# Single substitutions in a nanobody designed against a lipoprotein

The target is a lipoprotein, possibly a single domain of it.

Target sequence: MKYLLASTLALVIVAASTTTNAQTSPGGDTPKQECAIGYVTGIGGAAQSFREYLATPDRDKFRFLADNPIQCKVSDEGRASGCTGITSLRHEEVSVYDDIDSTTMAVVARVELDRGTYPVIIVVQKRDVQCKEQ

Starting nanobody (VHH), numbered sequentially along the chain: QVQLQESGGGLVQPGGSLRLSCAASGFTSDDYLMSWVRQAPGEGREWVSYILSKGGSIYYARSVKGRFTIARDNVKNTLYLLMDSLKSDDTAVYYCARLVFGSDPGDNFYHWGQGTQVTVSS

This is the structural model for those sequences.
Amino acid sequence: MKYLLASTLALVIVAASTTTNAQTSPGGDTPKQECAIGYVTGIGGAAQSFREYLATPDRDKFRFLADNPIQCKVSDEGRASGCTGITSLRHEEVSVYDDIDSTTMAVVARVELDRGTYPVIIVVQKRDVQCKEQ
Amino acid sequence: QVQLQESGGGLVQPGGSLRLSCAASGFTSDDYLMSWVRQAPGEGREWVSYILSKGGSIYYARSVKGRFTIARDNVKNTLYLLMDSLKSDDTAVYYCARLVFGSDPGDNFYHWGQGTQVTVSS
Repeated sequence: MKYLLASTLALVIVAASTTTNAQTSPGGDTPKQECAIGYVTGIGGAAQSFREYLATPDRDKFRFLADNPIQCKVSDEGRASGCTGITSLRHEEVSVYDDIDSTTMAVVARVELDRGTYPVIIVVQKRDVQCKEQ
Repeated sequence: QVQLQESGGGLVQPGGSLRLSCAASGFTSDDYLMSWVRQAPGEGREWVSYILSKGGSIYYARSVKGRFTIARDNVKNTLYLLMDSLKSDDTAVYYCARLVFGSDPGDNFYHWGQGTQVTVSS
């Protein structure tokens, strides 16, 4: 009971977390995406699969990653049937493509696929992106 | 119907320069990436450079960084690759390629031009 009460108090004291986490002063209120090139350490992937990953309970996330590797079908005719799945990025250089919502963005990353390494547009968490310094 | 047509290839001496052009036509899309890809005889495709339509962010392969410059003219719908300090290793067919990212999840596909030959003769 002790830990549950402490947990619920922390959640209800949303004010503490929202006031501290509402410090979205890192560009949340005013400037748009500031960096054009960044490095990502974390998980990213196709938009739908990444949304499912984020919604997966923490204890199941590792299994979700293992079961849903990024796959893309790319044809020489210039048509793809899309990408599915997610991938782990380890300090990978990305190009920032677009803002999606308050916590996520689209980036162009070079992803190892069956036929080689391809630039692919994937979704990542903003907090996992470090802007490339000068 | 997307059509990509490359031009500006040719024979050049080491240390020389070339400018490639890619005229794009056939449709408009807001979510795309334009790129240059090269393929040497008997080798795989190498992504040389790309530029994002949104934000104008640019990538260069390590093999060409500092020597090649990608540029896009959105009014003329034309992509350029300015190649300086050319070396024999730059000899390849150069393709313009377009990556489209669909509004529905995860459609990534590549549309290719016909290619233009660049030959750097030592």

Nothing here is measured in the laboratory: all structures are computed, and each effect is judged from a prediction of the interface.

## 1. Lysine in place of Leu52

Lysine in place of Leu52, in CDR2, is predicted to be deleterious. The leucine lies against Ser95, Tyr97 and Val108 on the target's strands, whereas the mutant cannot be placed reliably. A charged side chain may be poorly suited to this partly nonpolar patch. The starting design remains the template, the design on which the next mutant is built and against which it is compared.

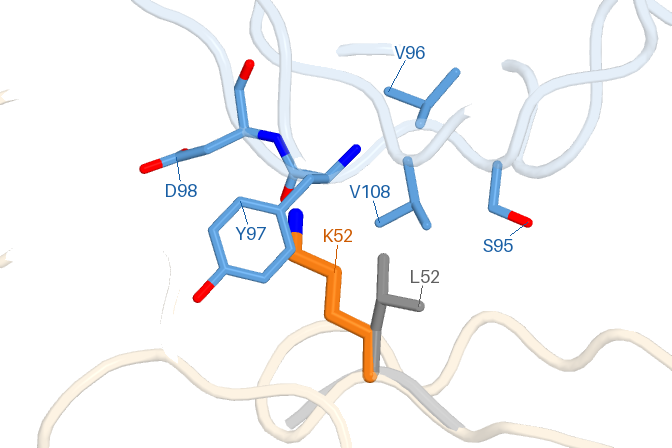
Lysine (orange) in place of Leu52 (gray), overlaid on the template's pose, with target Ser95, Val96, Tyr97, Asp98 and Val108 (blue). In every panel, a dashed line is a polar contact in that particular model; only those that persist from model to model count as bonds in the text.

## 2. Asparagine in place of Gly55

With asparagine in place of Gly55, in CDR2, predicted binding is improved. Glycine has no stable contact, while asparagine rests against target Ala36 and hydrogen-bonds to the backbone of target Val96. The pose shifts: binder Ser57 gains packing with target Ala36 and a hydrogen bond to target Ser95, although binder Leu52 leaves target Ser95 and Val108. The amide probably helps by engaging exposed backbone. This mutant becomes the template.

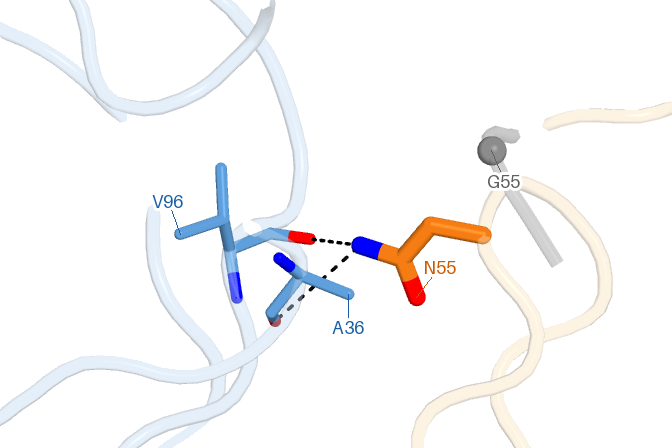
Asparagine in place of Gly55, with target Ala36 and Val96.

## 3. Alanine in place of Leu52

Alanine in place of Leu52 greatly reduces predicted binding. In the template, this CDR2 leucine contacts target Tyr97; with alanine, no dependable pose emerges. Together with the lysine mutant, this suggests that the position needs both bulk and nonpolar character.

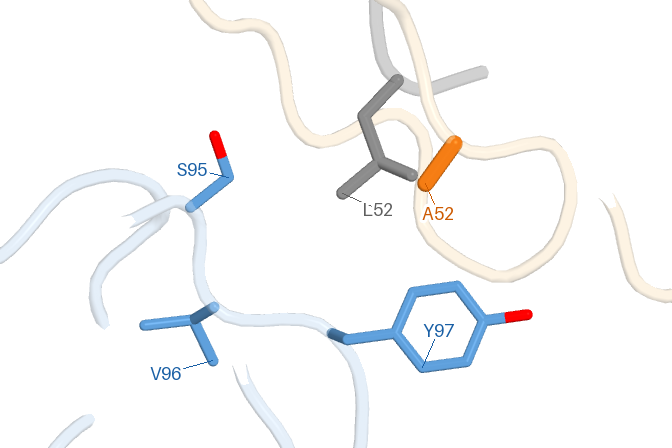
Alanine in place of Leu52, with target Ser95, Val96 and Tyr97.

## 4. Arginine in place of Pro105

In CDR3, arginine in place of Pro105 is predicted to be deleterious. Proline touches target Ala47, but arginine finds no lasting partner. The pose shifts, bringing binder Lys65 near the like-charged target Lys132 and removing CDR2 contacts with target Ala36, Ile37 and Ser95. Proline's rigidity may help hold the loop in a shape that suits the rest of the interface.

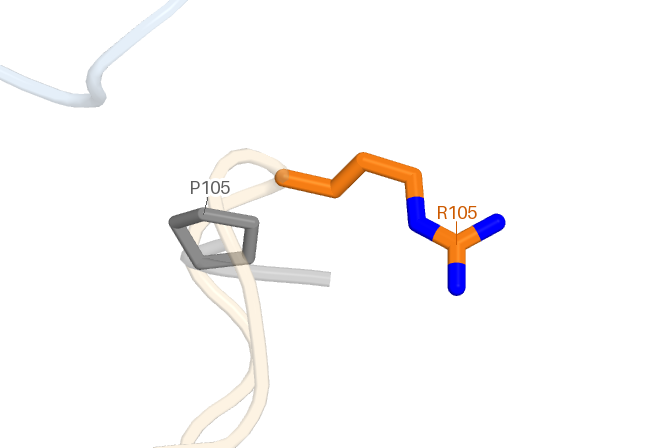
Arginine in place of Pro105, with the template overlaid on the mutant's pose and no target residue near enough to draw.

## 5. Glutamate in place of Tyr59

Predicted binding is reduced by glutamate in place of Tyr59, in CDR2. The tyrosine lies against target Arg110. Glutamate forms a salt bridge with that arginine but also sits near target Glu93, and binder Trp47 and Ser57 lose packing contacts. Repulsion and the loss of the aromatic ring probably outweigh the new ion pair.

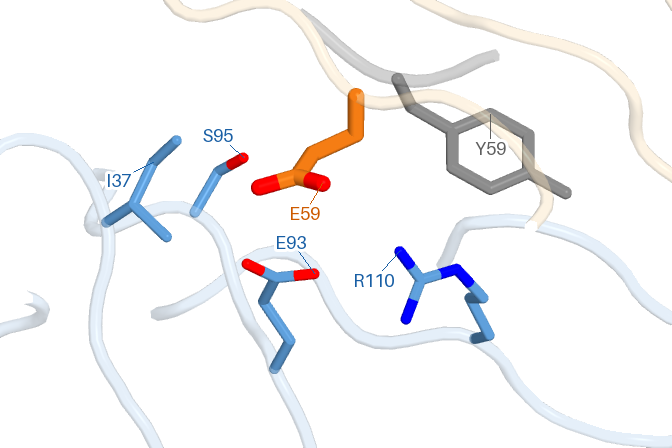
Glutamate in place of Tyr59, with target Ile37, Glu93, Ser95 and Arg110.

## 6. Valine in place of Leu99

Valine in place of Leu99, in CDR3, is predicted to be beneficial. Leucine contacts target Ile121, whereas valine only grazes target Pro119, so the residue's own contacts do not explain the gain. The smaller side chain may let the binder settle differently. In the shifted pose, binder Asp31 and Lys54 gain hydrogen bonds to target Tyr97, and binder Leu33 moves from target Val108 to Pro119, while binder Asn108 loses its bond to the backbone of target Ile121. The substitution is carried forward alongside Asn55.

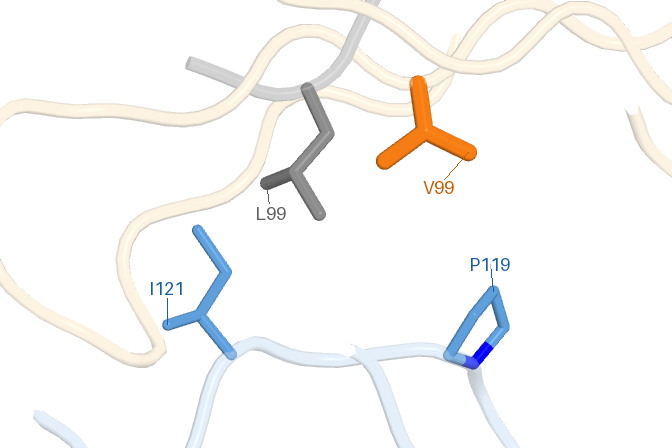
Valine in place of Leu99, with target Pro119 and Ile121.

## 7. Methionine in place of Tyr50

Methionine in place of Tyr50, in CDR2, is predicted to be strongly deleterious. Tyrosine spans target Val108, Arg110 and Pro119 and hydrogen-bonds to the arginine; methionine reaches only Val108. The pose also shifts, breaking the salt bridge between binder Lys65 and target Glu93. A flexible thioether apparently cannot replace a broad ring with a polar tip on this mixed surface.

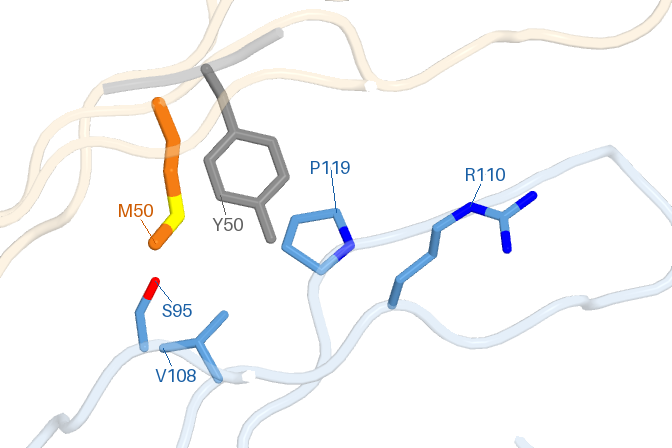
Methionine in place of Tyr50, with target Ser95, Val108, Arg110 and Pro119.

## 8. Arginine in place of Asn55

With arginine in place of Asn55, predicted binding is sharply reduced. Arginine keeps a hydrogen bond to the backbone of target Val96, lies against that residue and adds a bond to the backbone of target Tyr97, but gives up target Ala36. As the pose shifts, binder Asp31, Leu33 and Tyr50 lose packing with target Tyr97, Pro119 and Val108, respectively. Accommodating the long side chain in CDR2 seems to cost more than the new contacts return.

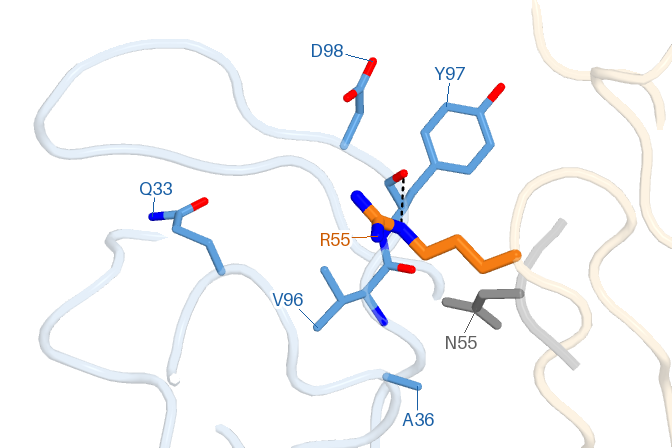
Arginine in place of Asn55, with target Gln33, Ala36, Val96, Tyr97 and Asp98.

## 9. Tryptophan in place of Tyr110

Tryptophan in place of Tyr110, in CDR3, causes a large reduction in predicted binding. Tyrosine sits against target Gly78, Ala80 and Tyr118 and hydrogen-bonds to the backbone of target Pro119. Tryptophan extends the packing to target Val74 and Arg79, but lacks the bond to Pro119, and the pose moves. Tyrosine's fit and hydroxyl group may matter more here than added surface.

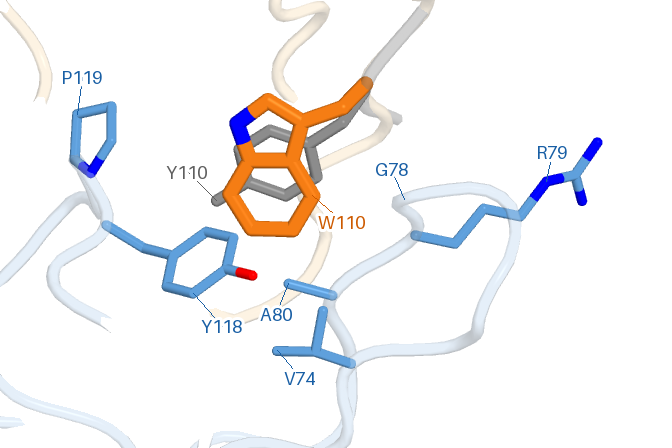
Tryptophan in place of Tyr110, with the template overlaid on the mutant's pose, beside target Val74, Gly78, Arg79, Ala80, Tyr118 and Pro119.

## 10. Serine in place of Asn108

Serine in place of Asn108, in CDR3, improves predicted binding. Both residues make the same main-chain hydrogen bond with target Ala80, and the differences lie elsewhere in the loop. Binder Phe101 gains contact with target Val120, and binder Gly106 pairs backbone to backbone with target Ile121. The smaller side chain plausibly allows CDR3 to lie closer to this strand. Ser108 joins Asn55 and Val99 in the template.

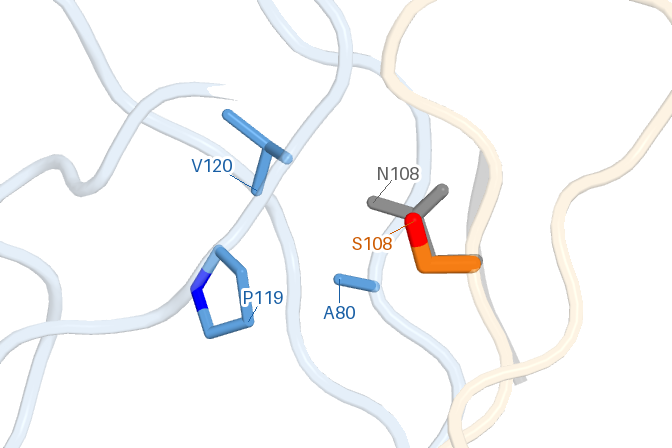
Serine in place of Asn108, with target Ala80, Pro119 and Val120.

## 11. Leucine in place of Asp31

In CDR1, leucine in place of Asp31 is predicted to be highly deleterious. Aspartate rests against target Tyr97, while the mutant has no trustworthy placement from which to read contacts. The site may favor a short polar residue despite its aromatic neighbor, consistent with the hydrogen bond that aspartate makes to this tyrosine in some earlier templates.

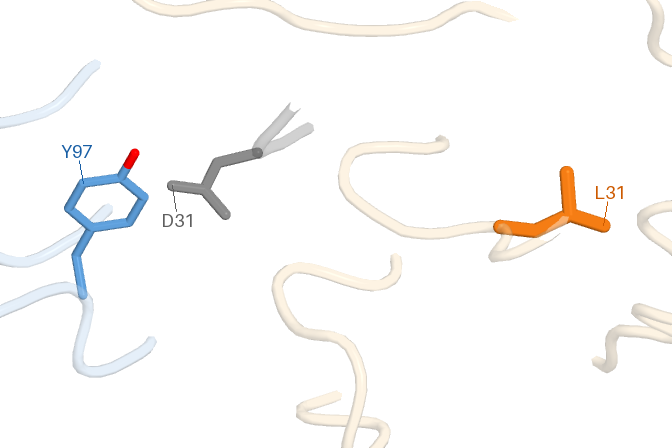
Leucine in place of Asp31, overlaid on the template's pose, with target Tyr97.

## 12. Phenylalanine in place of Ser29

Phenylalanine in place of Ser29, also in CDR1, reduces predicted binding. Neither residue engages the target consistently, so direct contacts offer no explanation. Elsewhere, binder Leu33 loses target Pro119, and binder Lys54 loses its hydrogen bond to target Tyr97 and its salt bridge with target Asp98. An indirect effect through loop shape is possible.

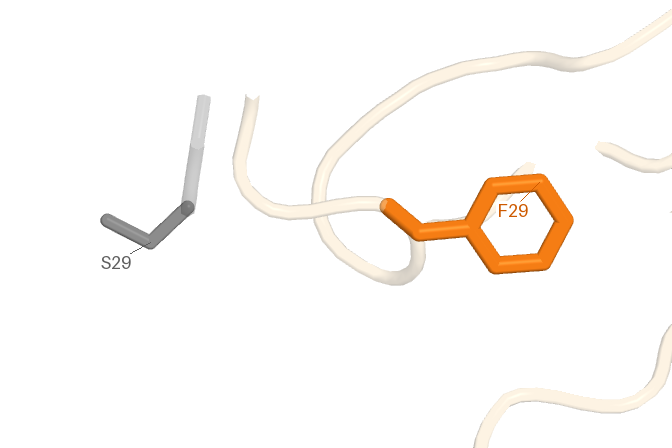
Phenylalanine in place of Ser29, with the template overlaid on the mutant's pose and no target residue within drawing range.

## 13. Lysine in place of Leu33

For lysine in place of Leu33, in CDR1, the predicted effect is strongly deleterious. Leucine meets the ring of target Pro119, whereas the mutant's position on the target is uncertain. Burying a charge against this nonpolar surface is a likely penalty.

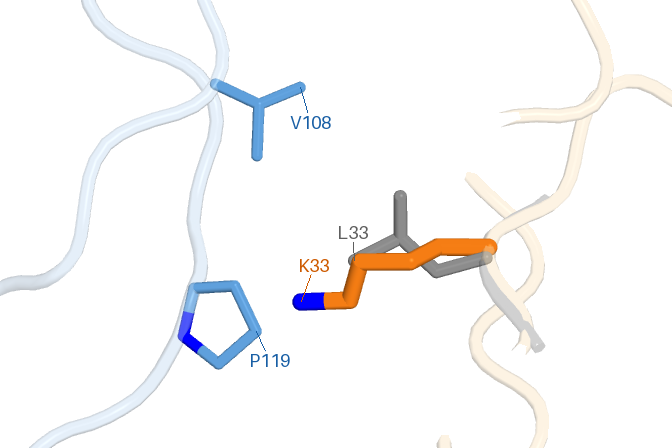
Lysine in place of Leu33, overlaid on the template's pose, with target Val108 and Pro119.

## 14. Asparagine in place of Ser57

Asparagine in place of Ser57, in CDR2, is predicted to be deleterious. Serine fits against target Ala36 and Ile37 and hydrogen-bonds to target Ser95. Asparagine still touches Ala36, but trades the other contacts for bonds to the target backbone at Ala36 and Val96. Binder Tyr50 and Phe101 also lose packing with target Arg110 and Val120, respectively, suggesting that the larger residue disturbs the wider fit.

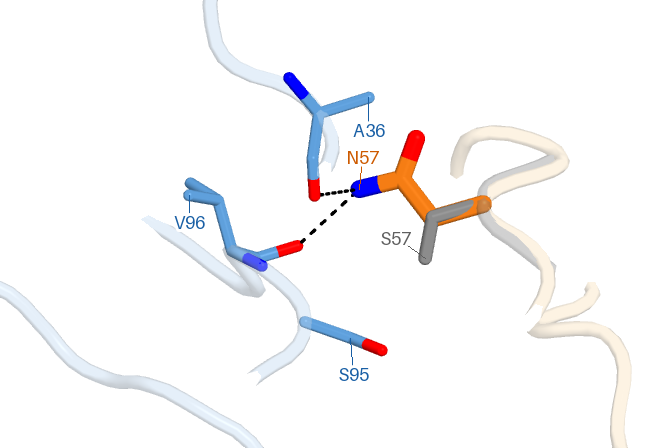
Asparagine in place of Ser57, with the template overlaid on the mutant's pose, beside target Ala36, Ser95 and Val96.

## 15. Phenylalanine in place of Leu33

With phenylalanine in place of Leu33, predicted binding is greatly reduced. The ring retains target Pro119 and adds target Val108, yet binder Tyr50 no longer lies against target Arg110, nor binder Phe101 against target Val120. Given the lysine result, this CDR1 position appears to require moderate size as well as hydrophobicity.

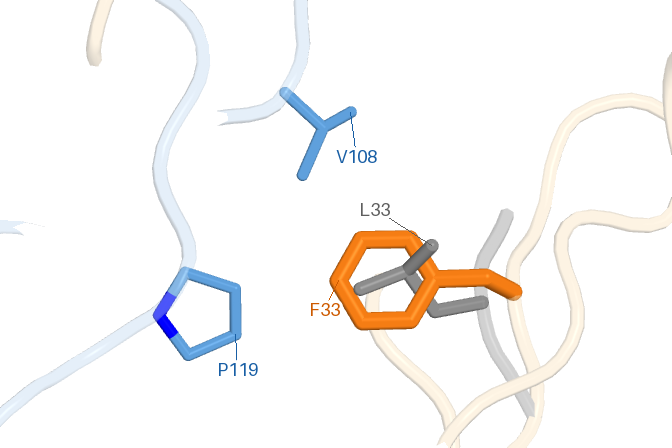
Phenylalanine in place of Leu33, with the template overlaid on the mutant's pose, beside target Val108 and Pro119.

## 16. Aspartate in place of Tyr59

Aspartate in place of Tyr59 is predicted to be strongly deleterious. Like glutamate, it exchanges tyrosine's packing for a salt bridge with target Arg110, close to the negative charge of target Glu93. Binder Tyr50 loses both its packing and its hydrogen bond with Arg110, and new main-chain bonds from framework Arg45 to target Arg115 and Thr117 apparently do not compensate. Both acidic mutants suggest that an uncharged ring suits this mixed-charge patch better.

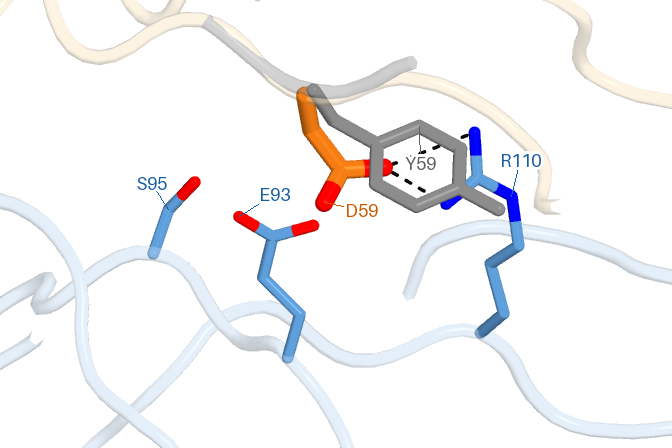
Aspartate in place of Tyr59, with target Glu93, Ser95 and Arg110.

## 17. Aspartate in place of Asn55

Aspartate in place of Asn55 sharply reduces predicted binding. Asparagine's packing with target Ala36 and hydrogen bond to target Val96 dwindle to marginal contacts, and binder Ser57 loses its bond to target Ser95. Aspartate is similar in size, but its charged side chain cannot donate a hydrogen bond. Alongside glycine and arginine, this points to a compact, neutral donor as the preferred residue.

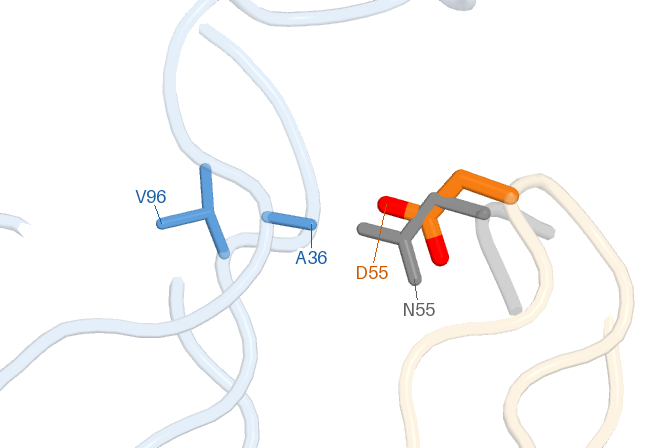
Aspartate in place of Asn55, with target Ala36 and Val96.

## Final design and predicted preferences of the target

The best design is mutant 10, with asparagine in place of Gly55, valine in place of Leu99 and serine in place of Asn108. Its predicted binding is greatly improved over the start, and its interface is modelled with confidence.

Final sequence: QVQLQESGGGLVQPGGSLRLSCAASGFTSDDYLMSWVRQAPGEGREWVSYILSKNGSIYYARSVKGRFTIARDNVKNTLYLLMDSLKSDDTAVYYCARVVFGSDPGDSFYHWGQGTQVTVSS

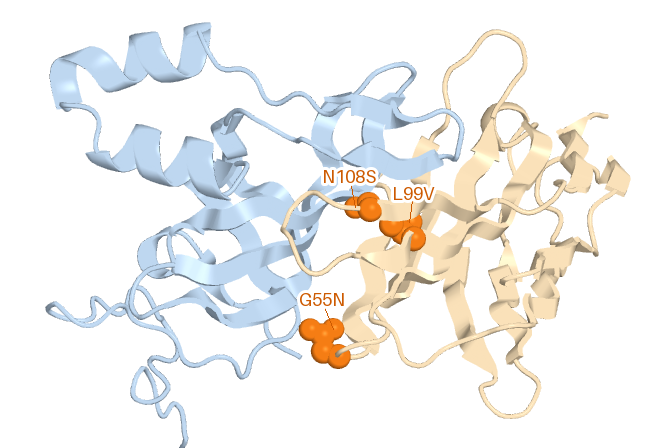
The final complex, with the target in pale blue, the binder in pale orange and the substituted side chains as orange spheres.

The predictions favor a binder that covers the target's strands with well-fitted nonpolar and aromatic side chains. Binder Leu33 and Leu52 meet target Pro119 and Tyr97, respectively, and binder Tyr50 and Tyr59 lie against target Arg110. Binder Tyr110 combines packing with a hydrogen bond to the backbone of target Pro119. Binder Phe101 spans target Tyr97, Val108, Val120 and Ile121, while binder Lys54, Lys65 and Asp107 form salt bridges with target Asp98, Glu93 and Arg79, although no mutant tests these four positions.

Around this core, the predictions favor compact binder residues: aspartate at 31, a neutral amide at 55 to engage the target backbone, serine at 57 and 108, valine at 99 and proline at 105. They disfavor lysine at 33 or 52, alanine at 52, acids at 55 or 59, methionine at 50, leucine at 31, and the larger residues tried at 29, 33, 55, 57, 105 and 110. Extra contacts at a substituted residue often come with losses elsewhere, so a substitution is best judged by its predicted effect on the whole interface.